Student: The target is a SnoaL-like domain-containing protein from Sorangium cellulosum: MHKRSVDMVRKLGEAWNKHDLDTVYGLLHEDYREHWNGKLAKQGRDATRAADQAIYDAVPDYRREVDQLFGEGESAASLWRFLGTGPAGAFEVPLACFYKVRDGLIVECWIHADSGDLARALGTSTHEKAP

The starting antibody Fv, numbered sequentially along each chain, is: VH: DVQLQESGPSLVKPSQTLSLTCSVTGDSITRGYWSWIRKFPGNRLEYMGFVYHDGSAYYNPSLKSRISITRDTSKNQYYLDLNSVTTEDTATYYCANSAHLYWGQGTLVTVSA VL: DIVLTQSPATLSVTPGNSVSLSCRASQSIVFFVHWYQQKSHESPRLLIKYLEFRDSGIPSRFSGSGSGTDFTLSINSVETEDFGMYFCQQIFSAPFTFGGGTKLEIK

Backbone model:
Amino acid sequence: MHKRSVDMVRKLGEAWNKHDLDTVYGLLHEDYREHWNGKLAKQGRDATRAADQAIYDAVPDYRREVDQLFGEGESAASLWRFLGTGPAGAFEVPLACFYKVRDGLIVECWIHADSGDLARALGTSTHEKAP
Amino acid sequence: DVQLQESGPSLVKPSQTLSLTCSVTGDSITRGYWSWIRKFPGNRLEYMGFVYHDGSAYYNPSLKSRISITRDTSKNQYYLDLNSVTTEDTATYYCANSAHLYWGQGTLVTVSA
Amino acid sequence: DIVLTQSPATLSVTPGNSVSLSCRASQSIVFFVHWYQQKSHESPRLLIKYLEFRDSGIPSRFSGSGSGTDFTLSINSVETEDFGMYFCQQIFSAPFTFGGGTKLEIK
């Protein structure tokens, strides 16, 4: 039971690291909701897919490393580091995520991170085209 | 540098289909997503939709089934088709890349009899 | 759809003074906001990307700030070349909507 929720979060991280948004969004429930720092930010599974694609275009080596991952029942929690390299150098942004699973899919996620660090990672990396 | 350039007719009659081409140089449309945006008289901007690198598309619900965005990767071009136009579709049409960091210069399309 | 409400609709300023332009989102867009300047007969010019990062060649008198649902474009010591339309855009959730704009004009 809690192993299944952890397995789903692990699959999500693997898909993110392969830059495989089809698999990422395939792990999400159609009613998916996402909260950032206590505020609802995404409603519906597909609403932000293009924005996520733009991140990979700007930071081709963008990846997630898991530091902690555990689950109980239909819930899981992870401590991640978002990593990448831009023209101004490497970045590393820690974030905490909590997940709720329903019907074998991730239906809700709560993300806590320093928004300034995330914005800096994207803004200083800036450009979609690599040499 | 990425460069985008719109082309197509500047005048379209009501009830016809408005068809535009965006030619892209300096990047491949097989990466990211590629957008159409329009600006109406009176300075209102409307996001119309995009085509993904794999050819699938997203359309603003406000345009419903009137809009189609397609591509031709061999020409590095993508296209806007807007069906059943009215005078309310008179606008300057822009293409733009992922995250809209680069825009075309825009093309004014007037819809009138 | 995420609605962006820009205020004021028109802002009159004497060159040399500073101004702030507001953009408010109907739901959180975290930091996924761009700011554009548009002068007559030109395409939108990207000023600020991802909340606070000036695009290449943008003067340092332009800055962005805010978070969540409330965002501000600041122009310190407005110059005559700065008069025109300013738009915010959210790039967080499709459709990637724009605000209604603020016209900056000479007082």
């Amino acid at each position: 039971m809690h192993k299944r929720s952890v397995d789903m979060v692990r699959k999500l991280g693997e898909a993110w690291n392969k830059h495989d948004l089809d698999t990422v969004y395939g792990l999400l429930h159609e009613d998916y909701r996402e909260h950032w720092n206590g505020k609802l930010a995404k409603q519906g599974r597909d609403a932000t897919r293009a924005a996520d694609q733009a991140i990979y275009d700007a930071v081709p080596d963008y990846r997630r490393e898991v530091d902690q991952l555990f689950g109980e029942g239909e819930s899981a929690a992870s401590l991640w580091r978002f990593l990448g390299t831009g023209p101004a150098g490497a970045f590393e942004v820690p974030l905490a995520c909590f997940y709720k699973v329903r019907d074998g899919l991730i239906v809700e996620c709560w993300i806590h991170a320093d928004s300034g660090d995330l914005a800096r990672a994207l803004g200083t990396s800036t450009h979609e085209k690599a040499p | 540098d990425v460069q985008l350039q719109e082309s197509g007719p500047s005048l379209v009659k009501p009830s016809q289909t408005l068809s535009l081409t965006c030619s892209v140089t300096g990047d491949s449309i097989t990466r990211g997503y590629w957008s159409w945006i329009r600006k109406f008289p009176g300075n209102r901007l409307e996001y119309m939709g995009f085509v993904y690198h794999d050819g699938s598309a997203y359309y603003n619900p406000s345009l419903k089934s009137r809009i189609s965005i397609t591509r031709d990767t061999s020409k590095n071009q993508y296209y806007l088709d807007l069906n059943s136009v009215t005078t309310e579709d008179t606008a300057t049409y822009y293409c733009a890349n992922s995250a809209h960091l680069y825009w075309g210069q825009g093309t004014l399309v007037t819809v009138s009899a | 759809d995420i609605v962006l409400t820009q205020s004021p609709a028109t802002l009159s300023v004497t060159p040399g003074n500073s101004v702030s332009l507001s953009c408010r989102a109907s739901q959180s867009i975290v930091f996924f906001v761009h700011w554009y300047q548009q002068k007559s007969h030109e395409s939108p010019r990207l000023l600020i990307k991802y909340l606070e990062f000036r695009d290449s060649g943008i003067p340092s008198r332009f800055s962005g700030s805010g978070s969540g649902t409330d965002f501000t474009l600041s122009i310190n010591s407005v110059e005559t070349e700065d008069f025109g339309m300013y738009f915010c855009q959210q790039i967080f959730s499709a459709p990637f909507t724009f605000g209604g704009g603020t016209k900056l004009e000479i007082k």

Tutor: All structures and binding outcomes here are computed predictions, not measurements.

Student: Would a candidate with VH Leu101Val and VL Phe96Trp beat the starting design?

Tutor: Probably not; it is predicted to fall short. VL Phe96 rests on target Ala50, while VH Leu101 has no stable contact. The variant cannot be placed reliably, perhaps because tryptophan crowds that helix.

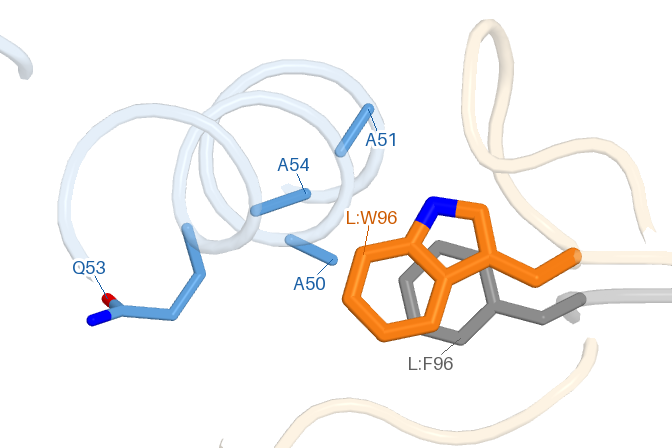
VL Phe96Trp near target Ala50 and Ala51, with the old side chain gray, the new orange and target residues blue. In every panel, a dashed line is a polar contact in that particular model; a bond that most other predictions lack is treated as absent in the text.

Student: Where do VH Tyr33Phe and Tyr52Phe stand together?

Tutor: Behind the start in predicted binding, with an uncertain pose. Both tyrosines touch target Ala50, and VH Tyr52 hydrogen-bonds to its backbone. Losing the hydroxyl at 52 may cost that bond.

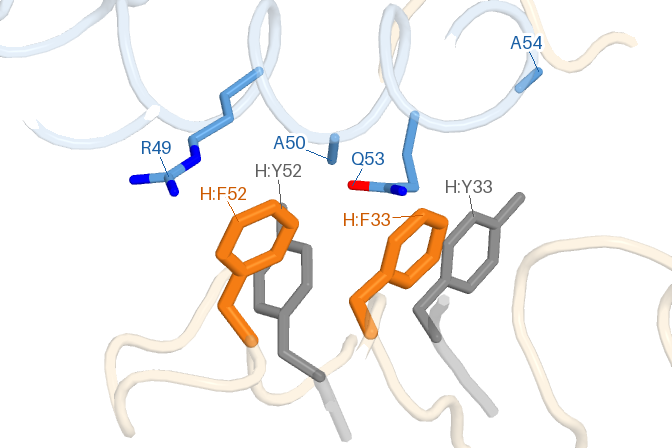
VH Tyr33Phe and Tyr52Phe near target Arg49 and Ala50.

Student: VH Asn97Thr with VL Val30Gly: good idea or bad?

Tutor: Bad; predicted binding drops, and no dependable arrangement emerges. VH Asn97 has no lasting contact, but VL Val30 leans on target Trp36, and glycine has no side chain to offer that ring.

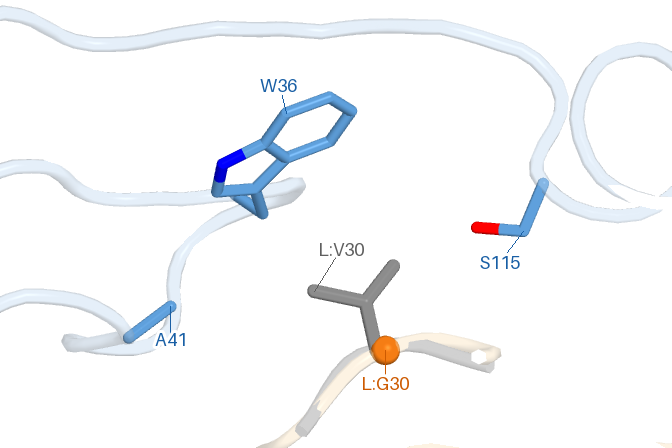
VL Val30Gly near target Trp36, overlaid on the earlier pose.

Student: Do VH Arg31Lys and VL Ala94Ile strengthen or weaken the complex?

Tutor: They are expected to weaken it. VH Arg31 only grazes target Asp57, while VL Ala94 shares a backbone hydrogen bond with target Ala47. A branched, oily side chain may fit poorly there, though the pose is too uncertain to tell.

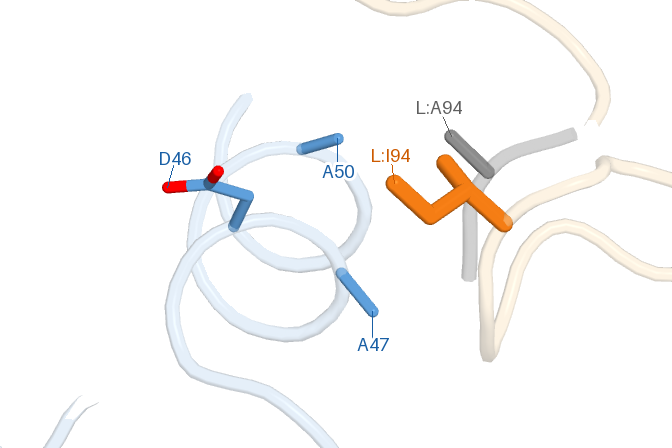
VL Ala94Ile near target Asp46, Ala47 and Ala50.

Student: Would VH His53Ser alone bind better?

Tutor: Probably not; the prediction is worse, without a settled pose. The histidine lies against target Gln53, a contact that may matter in this setting and that serine may be too short to keep.

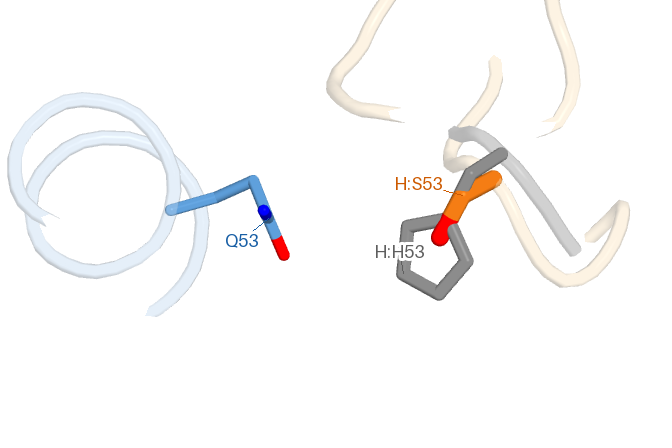
VH His53Ser beside target Gln53.

Student: Where does VH Arg31Gln with VL Phe53Lys stand?

Tutor: Behind, computationally, and its placement is doubtful. Besides the faint VH Arg31 contact, it gives up a ring covering target Ala119, Arg120 and Gly123. Lysine may also be repelled by that arginine.

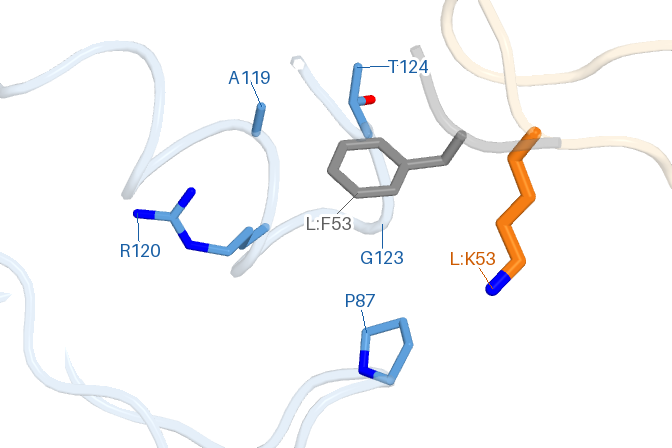
VL Phe53Lys near target Ala119, Arg120 and Gly123.

Student: Is VL Tyr50Glu a good idea?

Tutor: No, modelled binding falls, leaving no trustworthy pose. The tyrosine sits against target Leu122, and a charged carboxylate is probably a poor partner for that hydrophobic side chain.

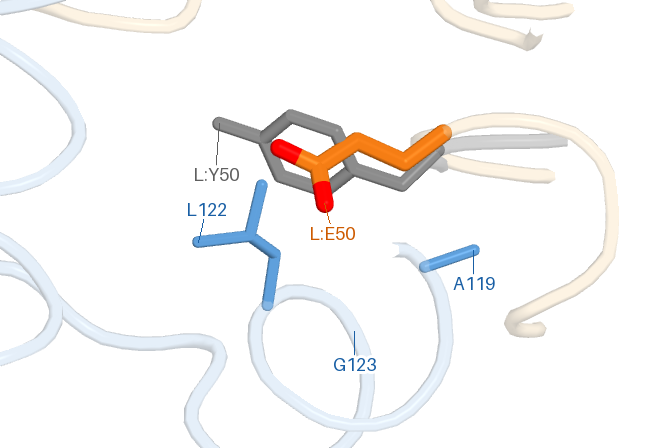
VL Tyr50Glu near target Leu122, overlaid on the earlier pose.

Student: Do VL Phe53Arg and Ile91Asp strengthen or weaken binding?

Tutor: They weaken it in the prediction, and the pose is unresolved. A positive charge again replaces the ring beside target Arg120. VL Ile91 only brushes target Ala51, but an aspartate there could be costly to bury.

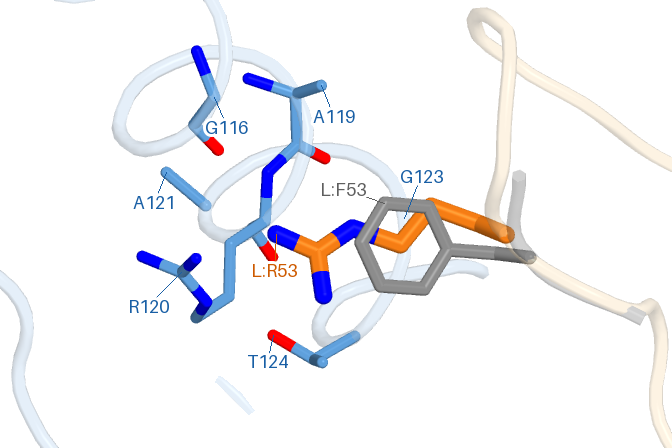
VL Phe53Arg near target Ala119 and Arg120, overlaid on the earlier pose.

Student: Would VL Phe31Ser with Lys49Leu beat the start?

Tutor: Probably not; it is predicted to trail, with no clear placement. Framework VL Lys49 has no steady contact, whereas VL Phe31 nestles among target Ser115, Leu118, Ala119 and Leu122. Serine likely leaves that largely nonpolar patch uncovered.

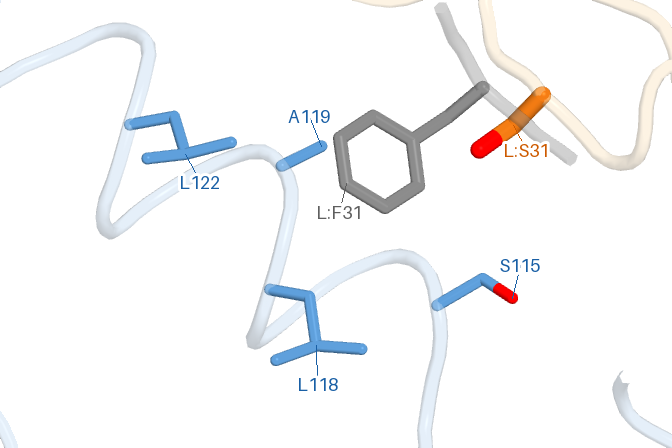
VL Phe31Ser near target Leu118 and Leu122, overlaid on the earlier pose.

Student: Where does VL Ile29Val with Phe92Ile stand?

Tutor: Ahead in predicted binding, so both carry forward. VL 29 has no stable target contact either way. VL Ile92 keeps the ring's contacts with target Ala41 and Lys42 but loses Thr48. Isoleucine may fit that strand better, though the contacts don't explain the gain.

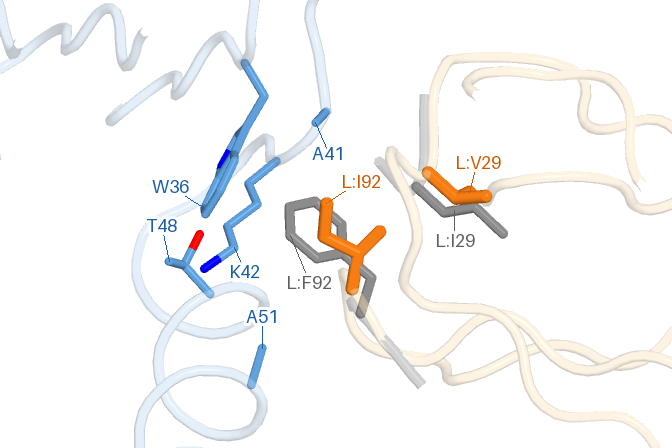
VL Phe92Ile and Ile29Val, with target Ala41, Lys42 and Thr48.

Student: Is adding VH Leu101Phe and VL Val30Ile a good idea?

Tutor: No, expected binding drops below the best design so far. VH 101, now against target His127, keeps that contact. VL Ile30 adds target Ala41 to Trp36, and VL Phe96 gains target Ala51. However, VH Tyr33 and Tyr52 leave target Ala50, and VL Ala94 loses its backbone bond. These mixed shifts give no clear cause.

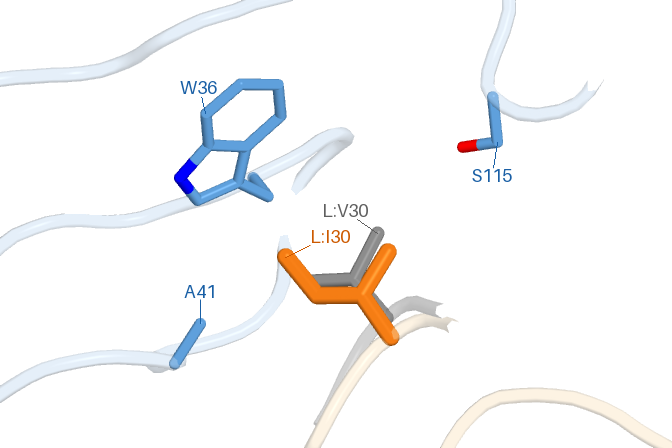
VL Val30Ile near target Trp36 and Ala41.

Student: Do VL Ser28Asn and Ile92Thr strengthen or weaken the complex?

Tutor: They weaken it greatly in the model, and no reliable pose remains. VL Ser28 touches target Lys39, and VL Ile92 meets target Ala41 and Lys42. Smaller, polar threonine may cover that strand poorly, but either replacement could be responsible.

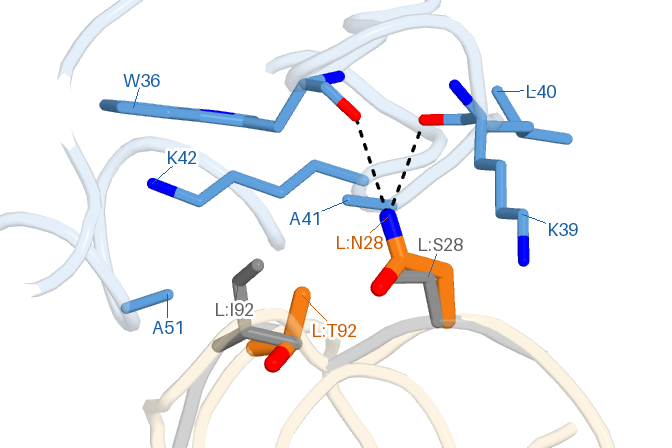
VL Ile92Thr and Ser28Asn near target Lys39, Ala41 and Lys42.

Student: Would VH Tyr33Phe with VL Ile91Ser beat the best design so far?

Tutor: Most likely yes, by prediction, and both are kept. The VH 33 ring moves from target Ala50 to Gln53 and Ala54, while VL 91 still just skims target Ala51. VL Phe32 gains target Ile55 and VL Phe96 gains Ala51, although VH Tyr52 leaves target Ala50 and VL Ala94 loses its backbone bond. The smaller serine may let neighboring rings settle closer.

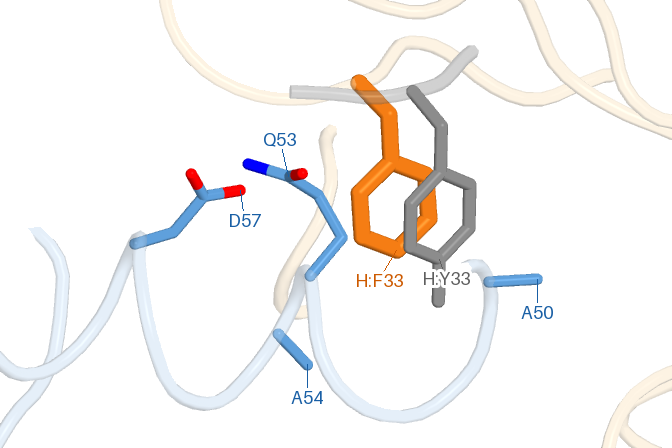
VH Tyr33Phe near target Ala50, Gln53 and Ala54.

Student: Where does VH Phe33Val with VL Phe31Tyr stand?

Tutor: Far behind in predicted binding, with no convincing pose. Valine removes the ring from target Gln53 and Ala54, and tyrosine brings a hydroxyl to the patch around target Leu118 and Leu122. Burying that polar group could hurt, but the effects aren't separated.

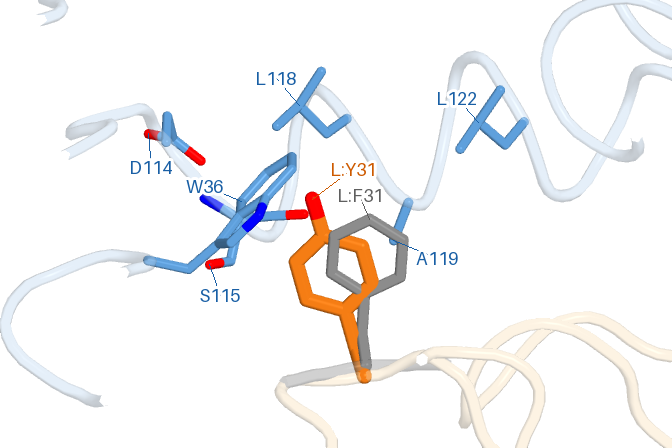
VL Phe31Tyr near target Leu118 and Leu122, overlaid on the earlier pose.

Student: VH Ala99Asn with VL Ser91Ile: good idea or bad?

Tutor: Bad; computed binding falls sharply and the placement becomes uncertain. VH Ala99 has no steady contact, and VL Ser91 hardly reaches target Ala51, so contacts explain little. Both side chains grow, which may cause crowding.

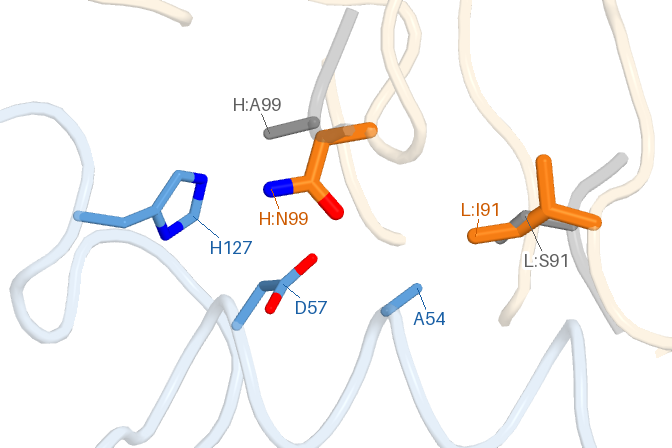
VH Ala99Asn and VL Ser91Ile, with target Ala54, Asp57 and His127.

Student: Does VL Ala94Asp strengthen or weaken the complex?

Tutor: It is predicted to strengthen it, and is kept. Alanine merely rests on target Ala47. Aspartate restores the backbone bond there, touches target Ala50, and hydrogen-bonds to the backbone of target Arg49, Ala50 and Ala51. Its carboxylate probably accepts bonds from amides near the helix's start, which isoleucine could not do. VL Phe32 and Ile92 also gain target Trp36.

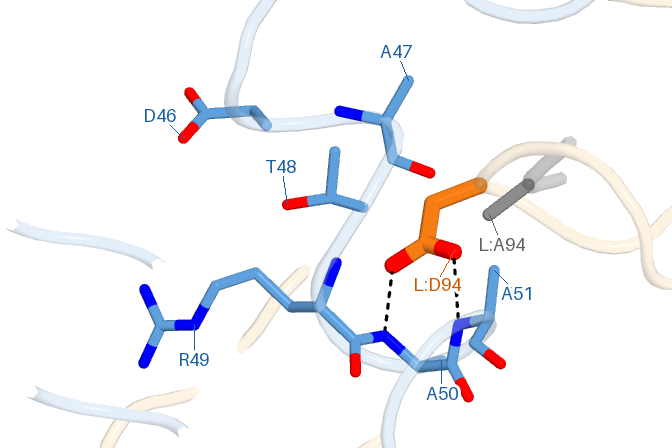
VL Ala94Asp beside target Ala47, Arg49, Ala50 and Ala51.

Student: Would VH Phe33Ser with His53Ser beat the best design so far?

Tutor: Most likely yes, the prediction says, and both stay. VH 33 trades packing against target Ala50 and Gln53 for a hydrogen bond to target Asp57. VH Tyr58 gains target Ala50, and VH Ser98 gains Asp57. VH His53, by now only grazing target Asp22, becomes a serine without steady contact. It may have little left to lose, unlike when the same replacement fell short earlier.

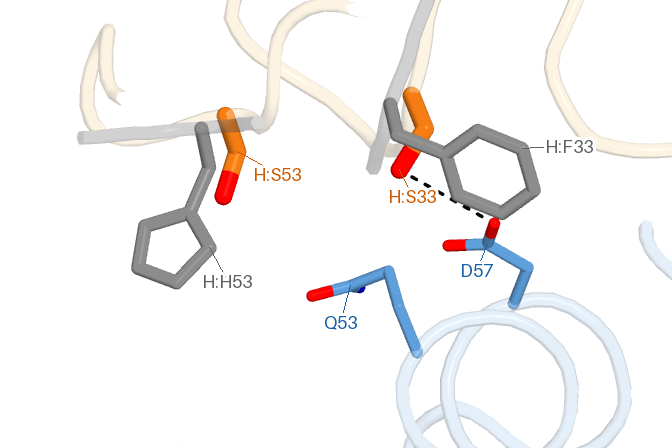
VH Phe33Ser and His53Ser near target Gln53 and Asp57, with the old binder overlaid on the new pose.

Student: Which design is best overall?

Tutor: That one, combining VH Tyr33Ser and His53Ser with VL Ile29Val, Ile91Ser, Phe92Ile and Ala94Asp. Its predicted binding is far better than the start's, and its modelled interface is confident: VH: DVQLQESGPSLVKPSQTLSLTCSVTGDSITRGSWSWIRKFPGNRLEYMGFVYSDGSAYYNPSLKSRISITRDTSKNQYYLDLNSVTTEDTATYYCANSAHLYWGQGTLVTVSA VL: DIVLTQSPATLSVTPGNSVSLSCRASQSVVFFVHWYQQKSHESPRLLIKYLEFRDSGIPSRFSGSGSGTDFTLSINSVETEDFGMYFCQQSISDPFTFGGGTKLEIK

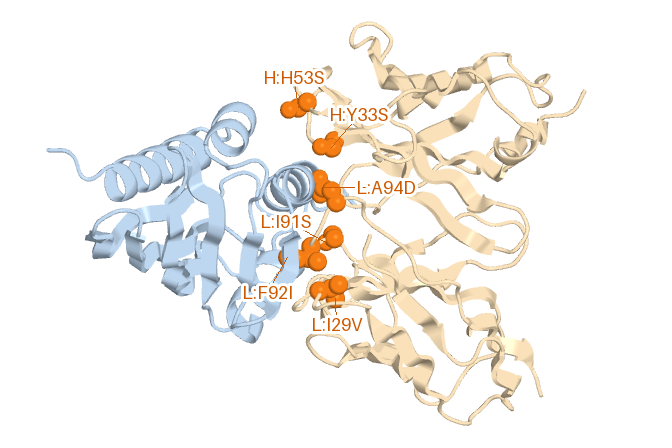
The final complex, target pale blue and binder pale orange, with side chains that differ from the start as orange spheres.

Student: What does this target want from a binder?

Tutor: The predictions favor aromatic rings at VL 31, 50 and 53 over the target helix from Ser115 to Thr124, and hydrophobic side chains at VL 30, 32 and 92 around target Trp36. The target's Ala47 to Ala51 stretch suits aspartate at VL 94, the only gain isolated to one replacement, with VL Phe96 and VH Phe50 and Tyr58 packing nearby. Serine at VH 33 offers target Asp57 a hydrogen bond, and serine appears to suit VL 91.

They disfavor charge at VL 50 or 53, polar replacements at VL 31 or 92, moving away from valine at VL 30, and extra nonpolar bulk at VL 94 or 96. Apart from VL Tyr50Glu, those warnings come from paired replacements, so they remain tentative.